# Reshaping a minibinder for a DUF4258 domain

The surface we are covering today belongs to a DUF4258 domain-containing protein from Bacillota. It takes in parts of the helices, the neighbouring strands and several loops, and it mixes greasy side chains with polar ones.

Here is the target: MWLENGTDTAGLNHIITEHADDFLNKGITQEQIPDYVMNALENGKIVGYQGRGTGRPIYEFTYNGEIHKVAITVGNNGFIVGANPK

And here is our starting minibinder, 79 residues long: EEFSKKHKAKAVAIFEGFAKRSGNPDLFALAEEVKKQNDAEEFLRAVAKFIKKAEKVSPSEPAVIKSFKRKMIRFLFKQ

Predicted starting complex, target first:
Amino acid sequence: MWLENGTDTAGLNHIITEHADDFLNKGITQEQIPDYVMNALENGKIVGYQGRGTGRPIYEFTYNGEIHKVAITVGNNGFIVGANPK
Amino acid sequence: EEFSKKHKAKAVAIFEGFAKRSGNPDLFALAEEVKKQNDAEEFLRAVAKFIKKAEKVSPSEPAVIKSFKRKMIRFLFKQ
Repeated sequence: MWLENGTDTAGLNHIITEHADDFLNKGITQEQIPDYVMNALENGKIVGYQGRGTGRPIYEFTYNGEIHKVAITVGNNGFIVGANPK
Repeated sequence: EEFSKKHKAKAVAIFEGFAKRSGNPDLFALAEEVKKQNDAEEFLRAVAKFIKKAEKVSPSEPAVIKSFKRKMIRFLFKQ
């Protein structure tokens, strides 16, 4: 359902290609990634930054009753371009 | 300036269509909040709030909410 068309969801396909195992190690399946990221944006607070320069913001949030962290890159046009679990 | 007015307007049109179908005034108010955002992060936070509310107010129409969520995922992860 959430993983429909690779050409129309290139950012999601990139996240899955780079990090699906990382998410799975945190108990998050590929099918859950969009909801996980949207919950982080809705309910999360930025607690740090990952990487060079200003970095990728790290959101801390509650998911399924547990505290989670995920770094998320939002493009200037409002697209989600990258995410990795912490 | 870099935050696309066209991208925001398309999201708002989708949300207003959903809100009209539901008749829920809270969804109209949340669509207005999306319209006000001039920052990509704040735009996405407002979008997330709309989607969450839409899920809560449409429990009797699973196919409608599923189709709506599919549209929004395609829109948000289009990069």

All structures and outcomes are computed, not measured: a shift in binding reflects how a model rates each variant's predicted interface. Every step alters the best binder so far, which we call the parent. At the outset, the model cannot place the binder on the target with any confidence.

## Step 1: Ile73 to Tyr

With Tyr73, the binder is predicted to bind far more tightly. We now have a credible pose, in which this helix 4 residue lies against the target's Pro34, Asp35 and Met38 and hydrogen-bonds to Asp35. Tyrosine plausibly suits this mixed patch because it offers both a broad ring and a hydroxyl, which isoleucine lacks. This becomes the parent.

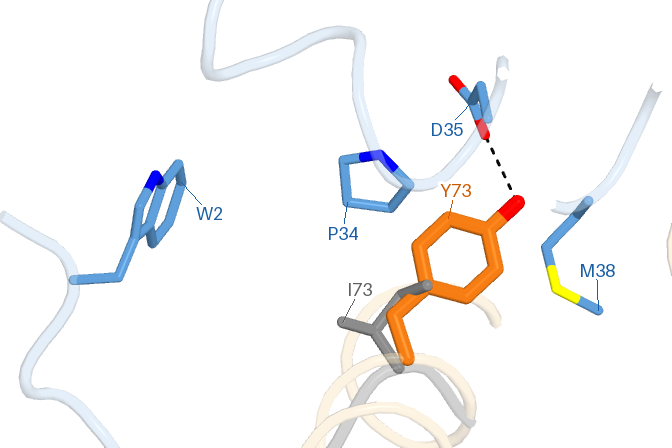
Ile73 to Tyr, with the old side chain gray, the new one orange, and the target's Trp2, Pro34, Asp35 and Met38 blue. Here and below, any dashes link polar atoms that lie close in one sampled model; the text counts only contacts that most of the models share.

## Step 2: Phe75 to Met, Phe77 to Ser

Against the parent, this pair's predicted affinity is far lower, and the pose becomes uncertain. Both sit in helix 4. Phe75 only grazes the target's Phe79, whereas Phe77 nestles among the target's Leu12, Ile15, Pro34, Val37, Met38 and Ile80. Small, polar serine would leave that hydrophobic pocket empty, though we cannot separate the two changes.

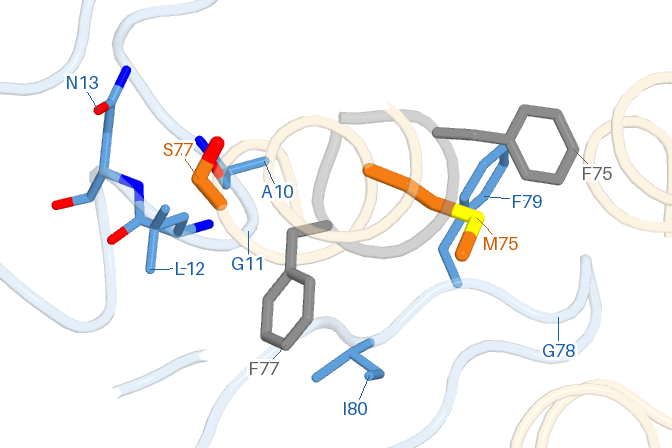
Phe75 to Met and Phe77 to Ser, overlaid on the parent's pose, near the target's Leu12, Phe79 and Ile80.

## Step 3: Ala31 to Val, Leu44 to Val

Under these changes, the modelled interface becomes far stronger. Position 31, in helix 2, makes no lasting contact either way. In helix 3, Val44 meets the same target residues as leucine did: Val74, Gly78 and Ile80.

Elsewhere, the binder's His7 gains a hydrogen bond to the backbone of target Gly78, while its Arg45 and Lys49 settle against target Tyr59 and Glu42. The binder's Phe77 gives up a backbone bond to target Leu12. Perhaps the shorter side chain lets helix 3 seat better, but neither change is tested alone. We carry both forward.

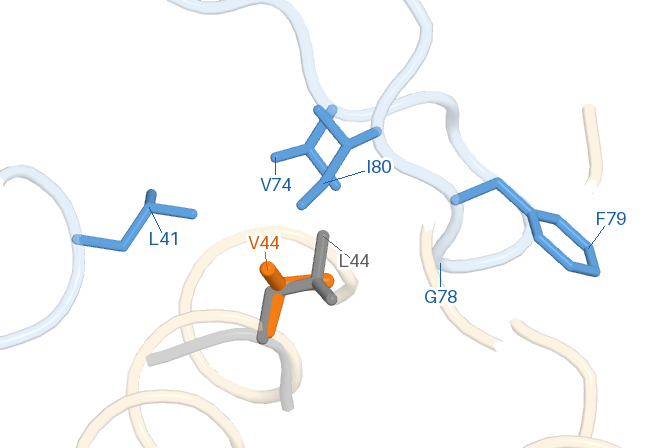
Leu44 to Val, beside the target's Leu41, Val74, Gly78 and Ile80.

## Step 4: Asn24 to Ser, Val64 to Ala, Arg70 to Lys

Predicted affinity for this variant goes down. Loop position 24 and helix 4 position 64 stay clear of the target. Arg70, also in helix 4, brushes the target's Leu3 and Glu4; lysine contacts Met1 and forms a salt bridge with Glu4. That looks attractive, so the contacts leave the decline unexplained.

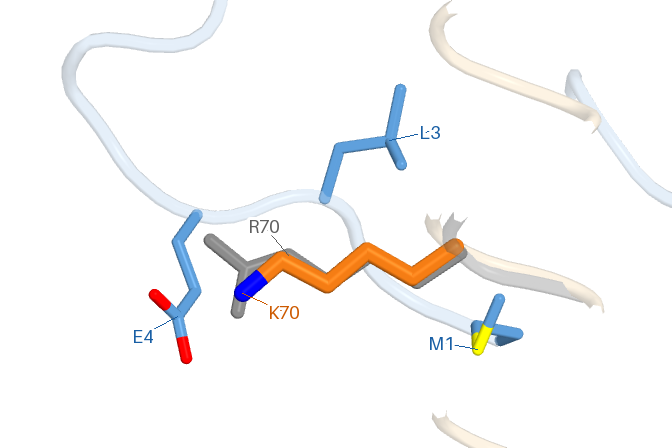
Arg70 to Lys, with the target's Met1, Leu3 and Glu4.

## Step 5: Glu41 to Trp, Lys49 to Phe, Arg70 to Lys

This binder is expected to hold the target far more loosely. In helix 3, Glu41 and Lys49 hydrogen-bond to the target's Tyr59 and Glu42 backbone, respectively; the aromatic replacements merely rest against those residues. Lys70 touches target Glu4.

The binder's Arg45 also loses target Gly44 and Tyr59, and its Tyr73 loses target Leu3. Bulky rings may disrupt the polar side of helix 3, although no single change can be blamed.

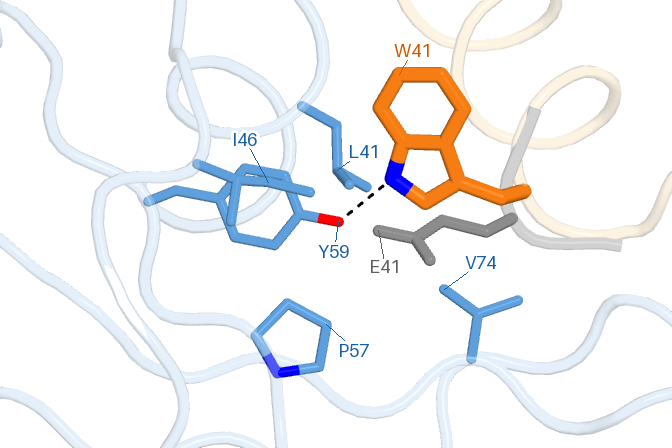
Glu41 to Trp, among the target's Leu41, Ile46, Pro57, Tyr59 and Val74.

## Step 6: Glu2 to Pro

With Pro2, computed affinity is similar to the parent's. Glutamate, in the opening loop, only skims the target's Asn76 and Asn77, and proline makes no steady contact. There seems little to lose here, and the parent stays.

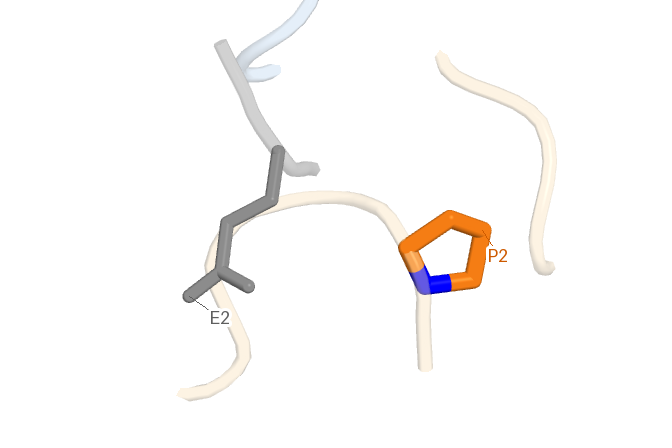
Glu2 to Pro, with the old binder overlaid on the new pose and no target residue near enough to draw.

## Step 7: Glu1 to Gln, Ile51 to Val

The predicted interface becomes neither stronger nor weaker. Terminal Glu1 and helix 3's Ile51 lose their faint contacts with the target's Asn76 and Met38, respectively. The binder's Ala48 picks up Met38, while its Tyr73 lets go of target Leu3. These look like marginal exchanges, and we keep neither change.

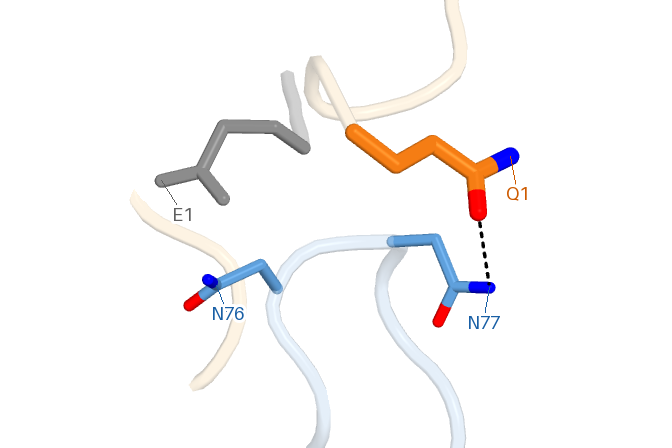
Glu1 to Gln, near the target's Asn76 and Asn77.

## Step 8: Glu41 to Leu

Predicted affinity for the Leu41 variant stays about the same. The hydrogen bond to the target's Tyr59 gives way to hydrophobic contact with its Val74. Either that bond matters little or the new contact compensates. The parent keeps glutamate.

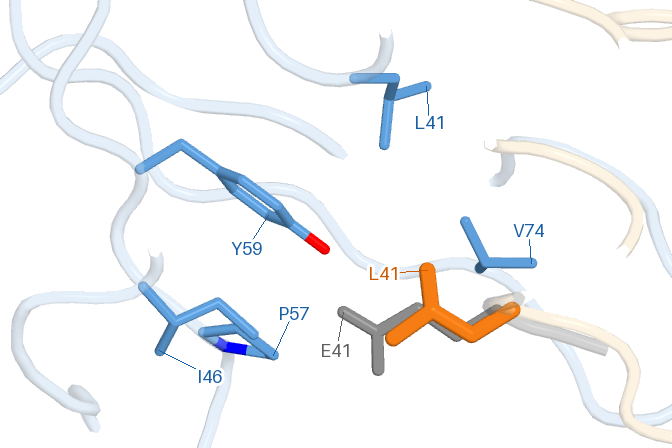
Glu41 to Leu, with the target's Leu41, Tyr59 and Val74.

## Step 9: Gln79 to Leu

With Leu79, the binder is predicted to bind more loosely. This terminal glutamine pairs its backbone with the target's Gly11, hydrogen-bonds to Asn77 and leans on Phe79. Leucine keeps none of that.

The binder's Tyr73, Arg74 and Leu76 also lose contact with target Leu3, Thr9 and Ile80, respectively, though its Phe77 gains Met38. A polar side chain may help pin the whole tail in place.

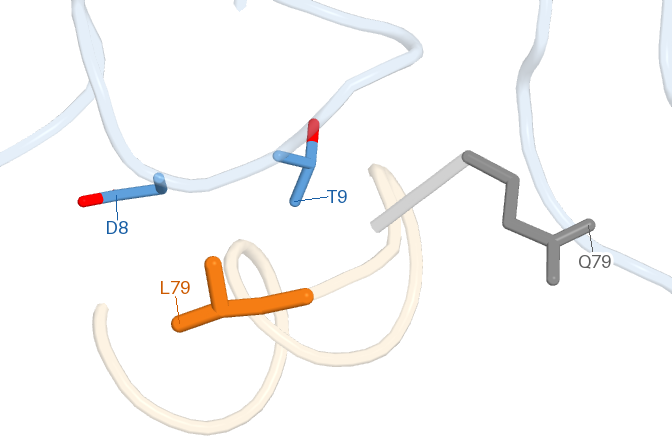
Gln79 to Leu, with the old binder overlaid on the new pose, near the target's Asp8 and Thr9.

## Step 10: Phe3 to Ile, Val44 to Trp, Lys49 to Val

Modelled affinity is far lower than the parent's, and no reliable pose remains. In the parent, Phe3 in the opening loop covers the target's Asn77 and Gly78, Val44 fits against its Val74, Gly78 and Ile80, and Lys49 bonds to its Glu42 backbone. Tryptophan could well be too large for position 44, but any of the three may contribute.

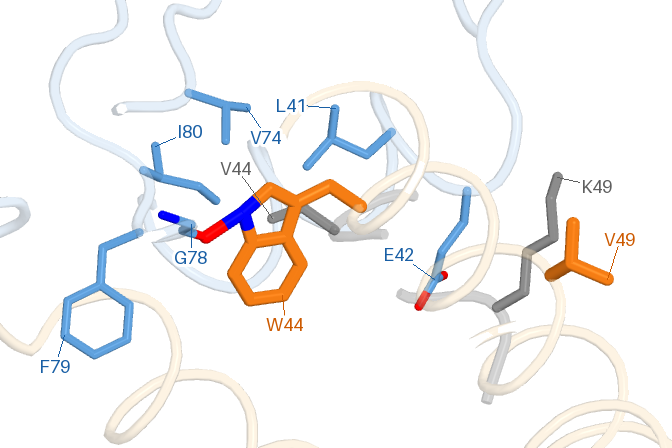
Val44 to Trp and Lys49 to Val, with the target's Glu42, Val74, Gly78 and Ile80.

## Step 11: Glu1 to Gln

Under Gln1 alone, the computed interface is about as strong as before. The fleeting contact with the target's Asn76 disappears again, suggesting that this terminal charge contributes little. We stay with the parent.

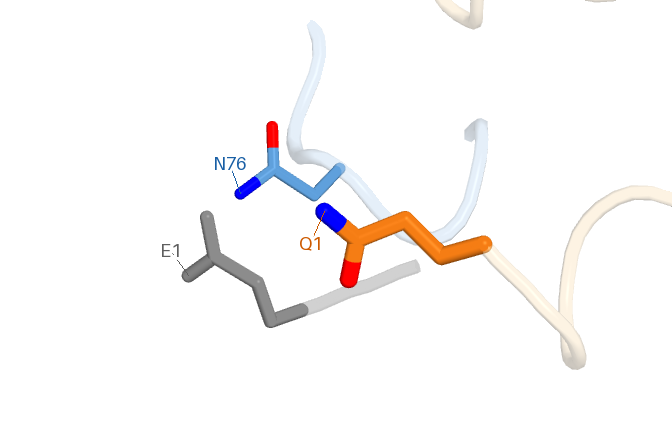
Glu1 to Gln, with the old binder overlaid on the new pose, beside the target's Asn76.

## Step 12: Phe77 to Leu

Predicted affinity for the Leu77 variant falls sharply, and the model can no longer settle on a pose. Phenylalanine contacts the target's Thr9, Leu12, Ile15, Pro34, Val37 and Ile80, while its backbone bonds to Ala10 and Gly11. Here we have the position in isolation. Leucine is hydrophobic too, so the pocket apparently needs the ring's size and flat shape.

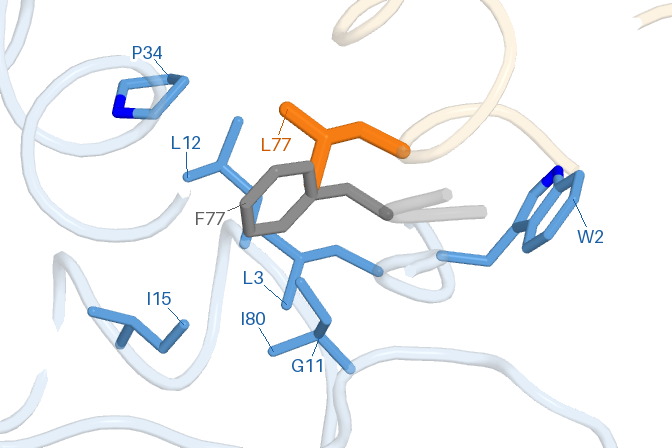
Phe77 to Leu, among the target's Leu12, Ile15, Pro34 and Ile80.

## Step 13: Lys78 to Ala

With Ala78, the binder is expected to bind much like the parent. This tail residue loses the target's Asp8 but retains Phe79 and the backbone bond to Ala10, and the binder's Arg74 gains target Leu3. The backbone seems to do the work here. We leave lysine in place.

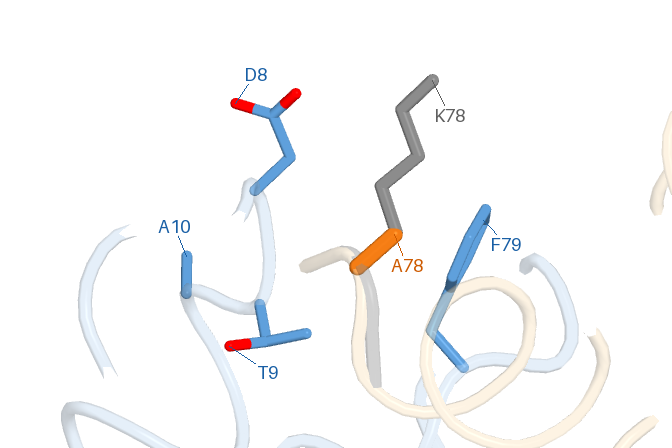
Lys78 to Ala, with the target's Asp8, Thr9, Ala10 and Phe79.

## Step 14: Glu2 to Ser, Ala40 to Gly, Ser60 to Asn

This variant's predicted affinity is higher than the parent's. Ser2 skims the target's Asn76 and Asn77 as glutamate did, and loop position 60 remains out of contact. In helix 3, Ala40 rests on target Asn76, whereas glycine lightly touches Val74, Gly75, Asn76 and Gly78. Removing the methyl group may let that target loop approach, but the credit cannot be assigned. All three enter the new parent.

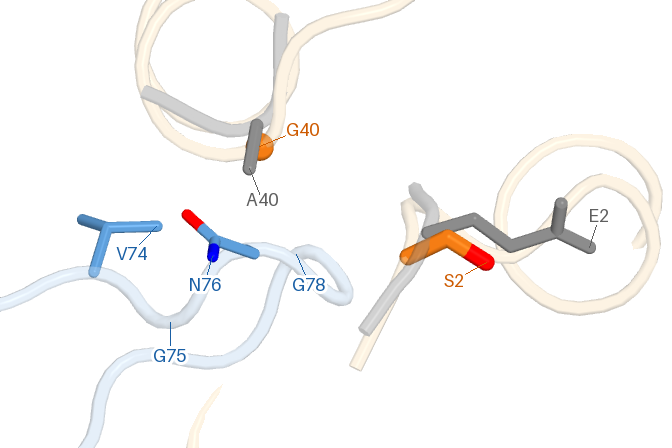
Ala40 to Gly and Glu2 to Ser, with the target's Val74, Gly75, Asn76 and Gly78.

## Step 15: Glu41 to Leu

Under Leu41, this parent's modelled interface neither strengthens nor weakens. We see the same exchange of a hydrogen bond to target Tyr59 for contact with target Val74, and glutamate stays.

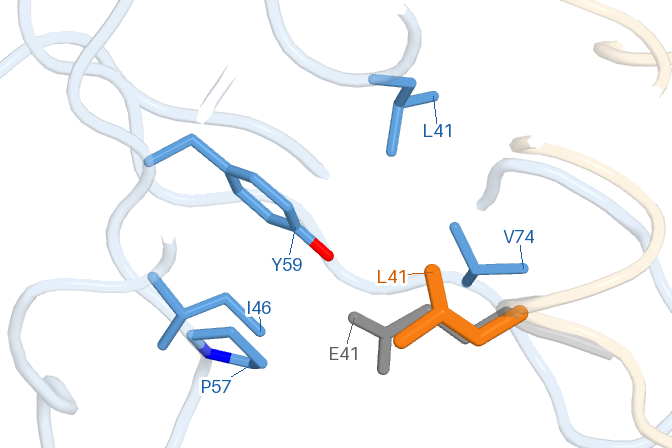
Glu41 to Leu, beside the target's Pro57, Tyr59 and Val74.

## Step 16: Arg70 to His, Phe77 to Ile, Lys78 to Trp

Predicted affinity drops steeply, leaving no trustworthy pose. In the parent, Arg70 only grazes the target's Trp2 and Leu3, Lys78 holds its Ala10 and Phe79, and Phe77 fills the hydrophobic pocket. Given the leucine result, losing that ring is the likeliest cause, although the other changes may add to it.

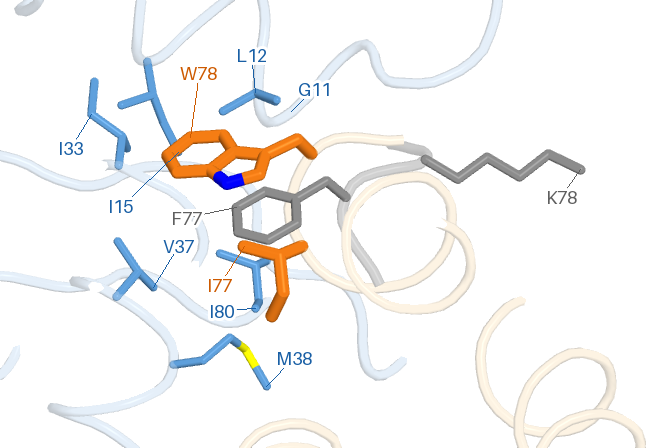
Phe77 to Ile and Lys78 to Trp, overlaid on the parent's pose, near the target's Leu12, Ile15, Val37 and Ile80.

## Step 17: Glu41 to Leu, Ala48 to Val

This binder is predicted to bind far more loosely. Leu41 again swaps the target's Tyr59 for Val74. In helix 3, Ala48 sits against target Leu41 and Glu42, while valine meets Met38 and Glu42. The binder's Arg45 loses target Leu41, Gly44 and Tyr59, though its Phe77 gains Met38.

Leucine alone makes no difference on this parent, which implicates Val48, by itself or in combination. Its branched side chain may push the helix out of position.

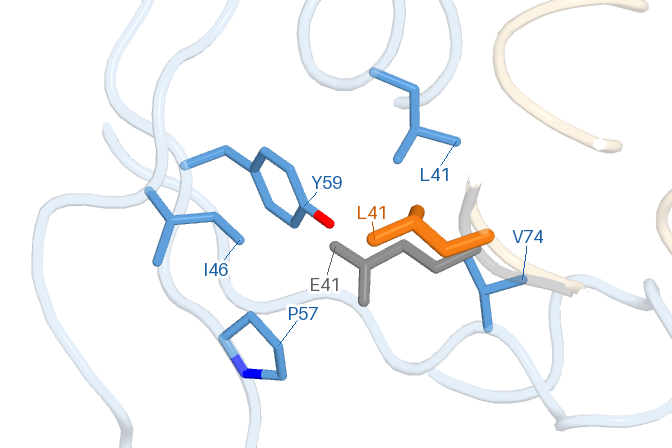
Glu41 to Leu, with the target's Leu41, Ile46, Tyr59 and Val74.

## Where we arrive

Our best design comes from step 14: ESFSKKHKAKAVAIFEGFAKRSGNPDLFALVEEVKKQNDGEEFVRAVAKFIKKAEKVSPNEPAVIKSFKRKMYRFLFKQ

It carries Ser2, Val31, Gly40, Val44, Asn60 and Tyr73. Its interface is confidently modelled, and it is predicted to bind far better than the starting design.

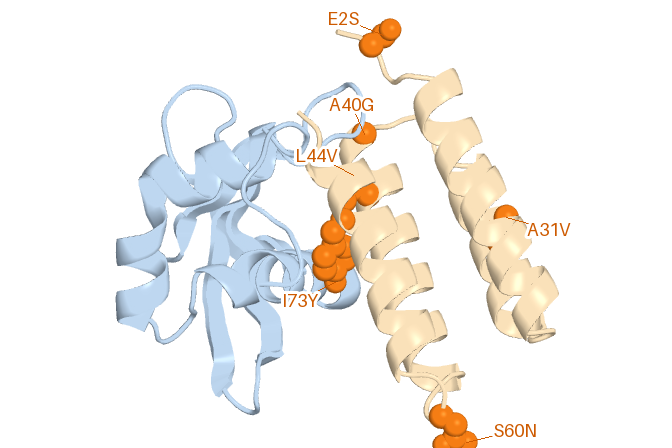
The whole final complex, with the target pale blue, the binder pale orange and the side chains that differ from the start as orange spheres.

## What this target wants

The predictions favor two aromatic anchors on the binder's helix 4. Phe77 fills the pocket formed by the target's Leu12, Ile15, Pro34, Val37 and Ile80, and Tyr73 covers its Pro34 and Met38 while bonding to Asp35. Beyond them, the binder's tail pairs its backbone with target Ala10 and Gly11, and polar glutamine is preferred to leucine at 79.

On helix 3, they favor compact side chains, with Val44, Ala48 and possibly Gly40, alongside long polar ones, with Arg45 and Lys49 reaching the target's backbone. This evidence is softer, because it comes from combined changes and modelled contacts. Binder positions 1, 2 and 78 tolerate the substitutions tried alone, and 41 accepts glutamate or leucine.

The predictions argue against giving up the ring at 77, making the terminal residue greasy, or adding bulk at 44 and 48.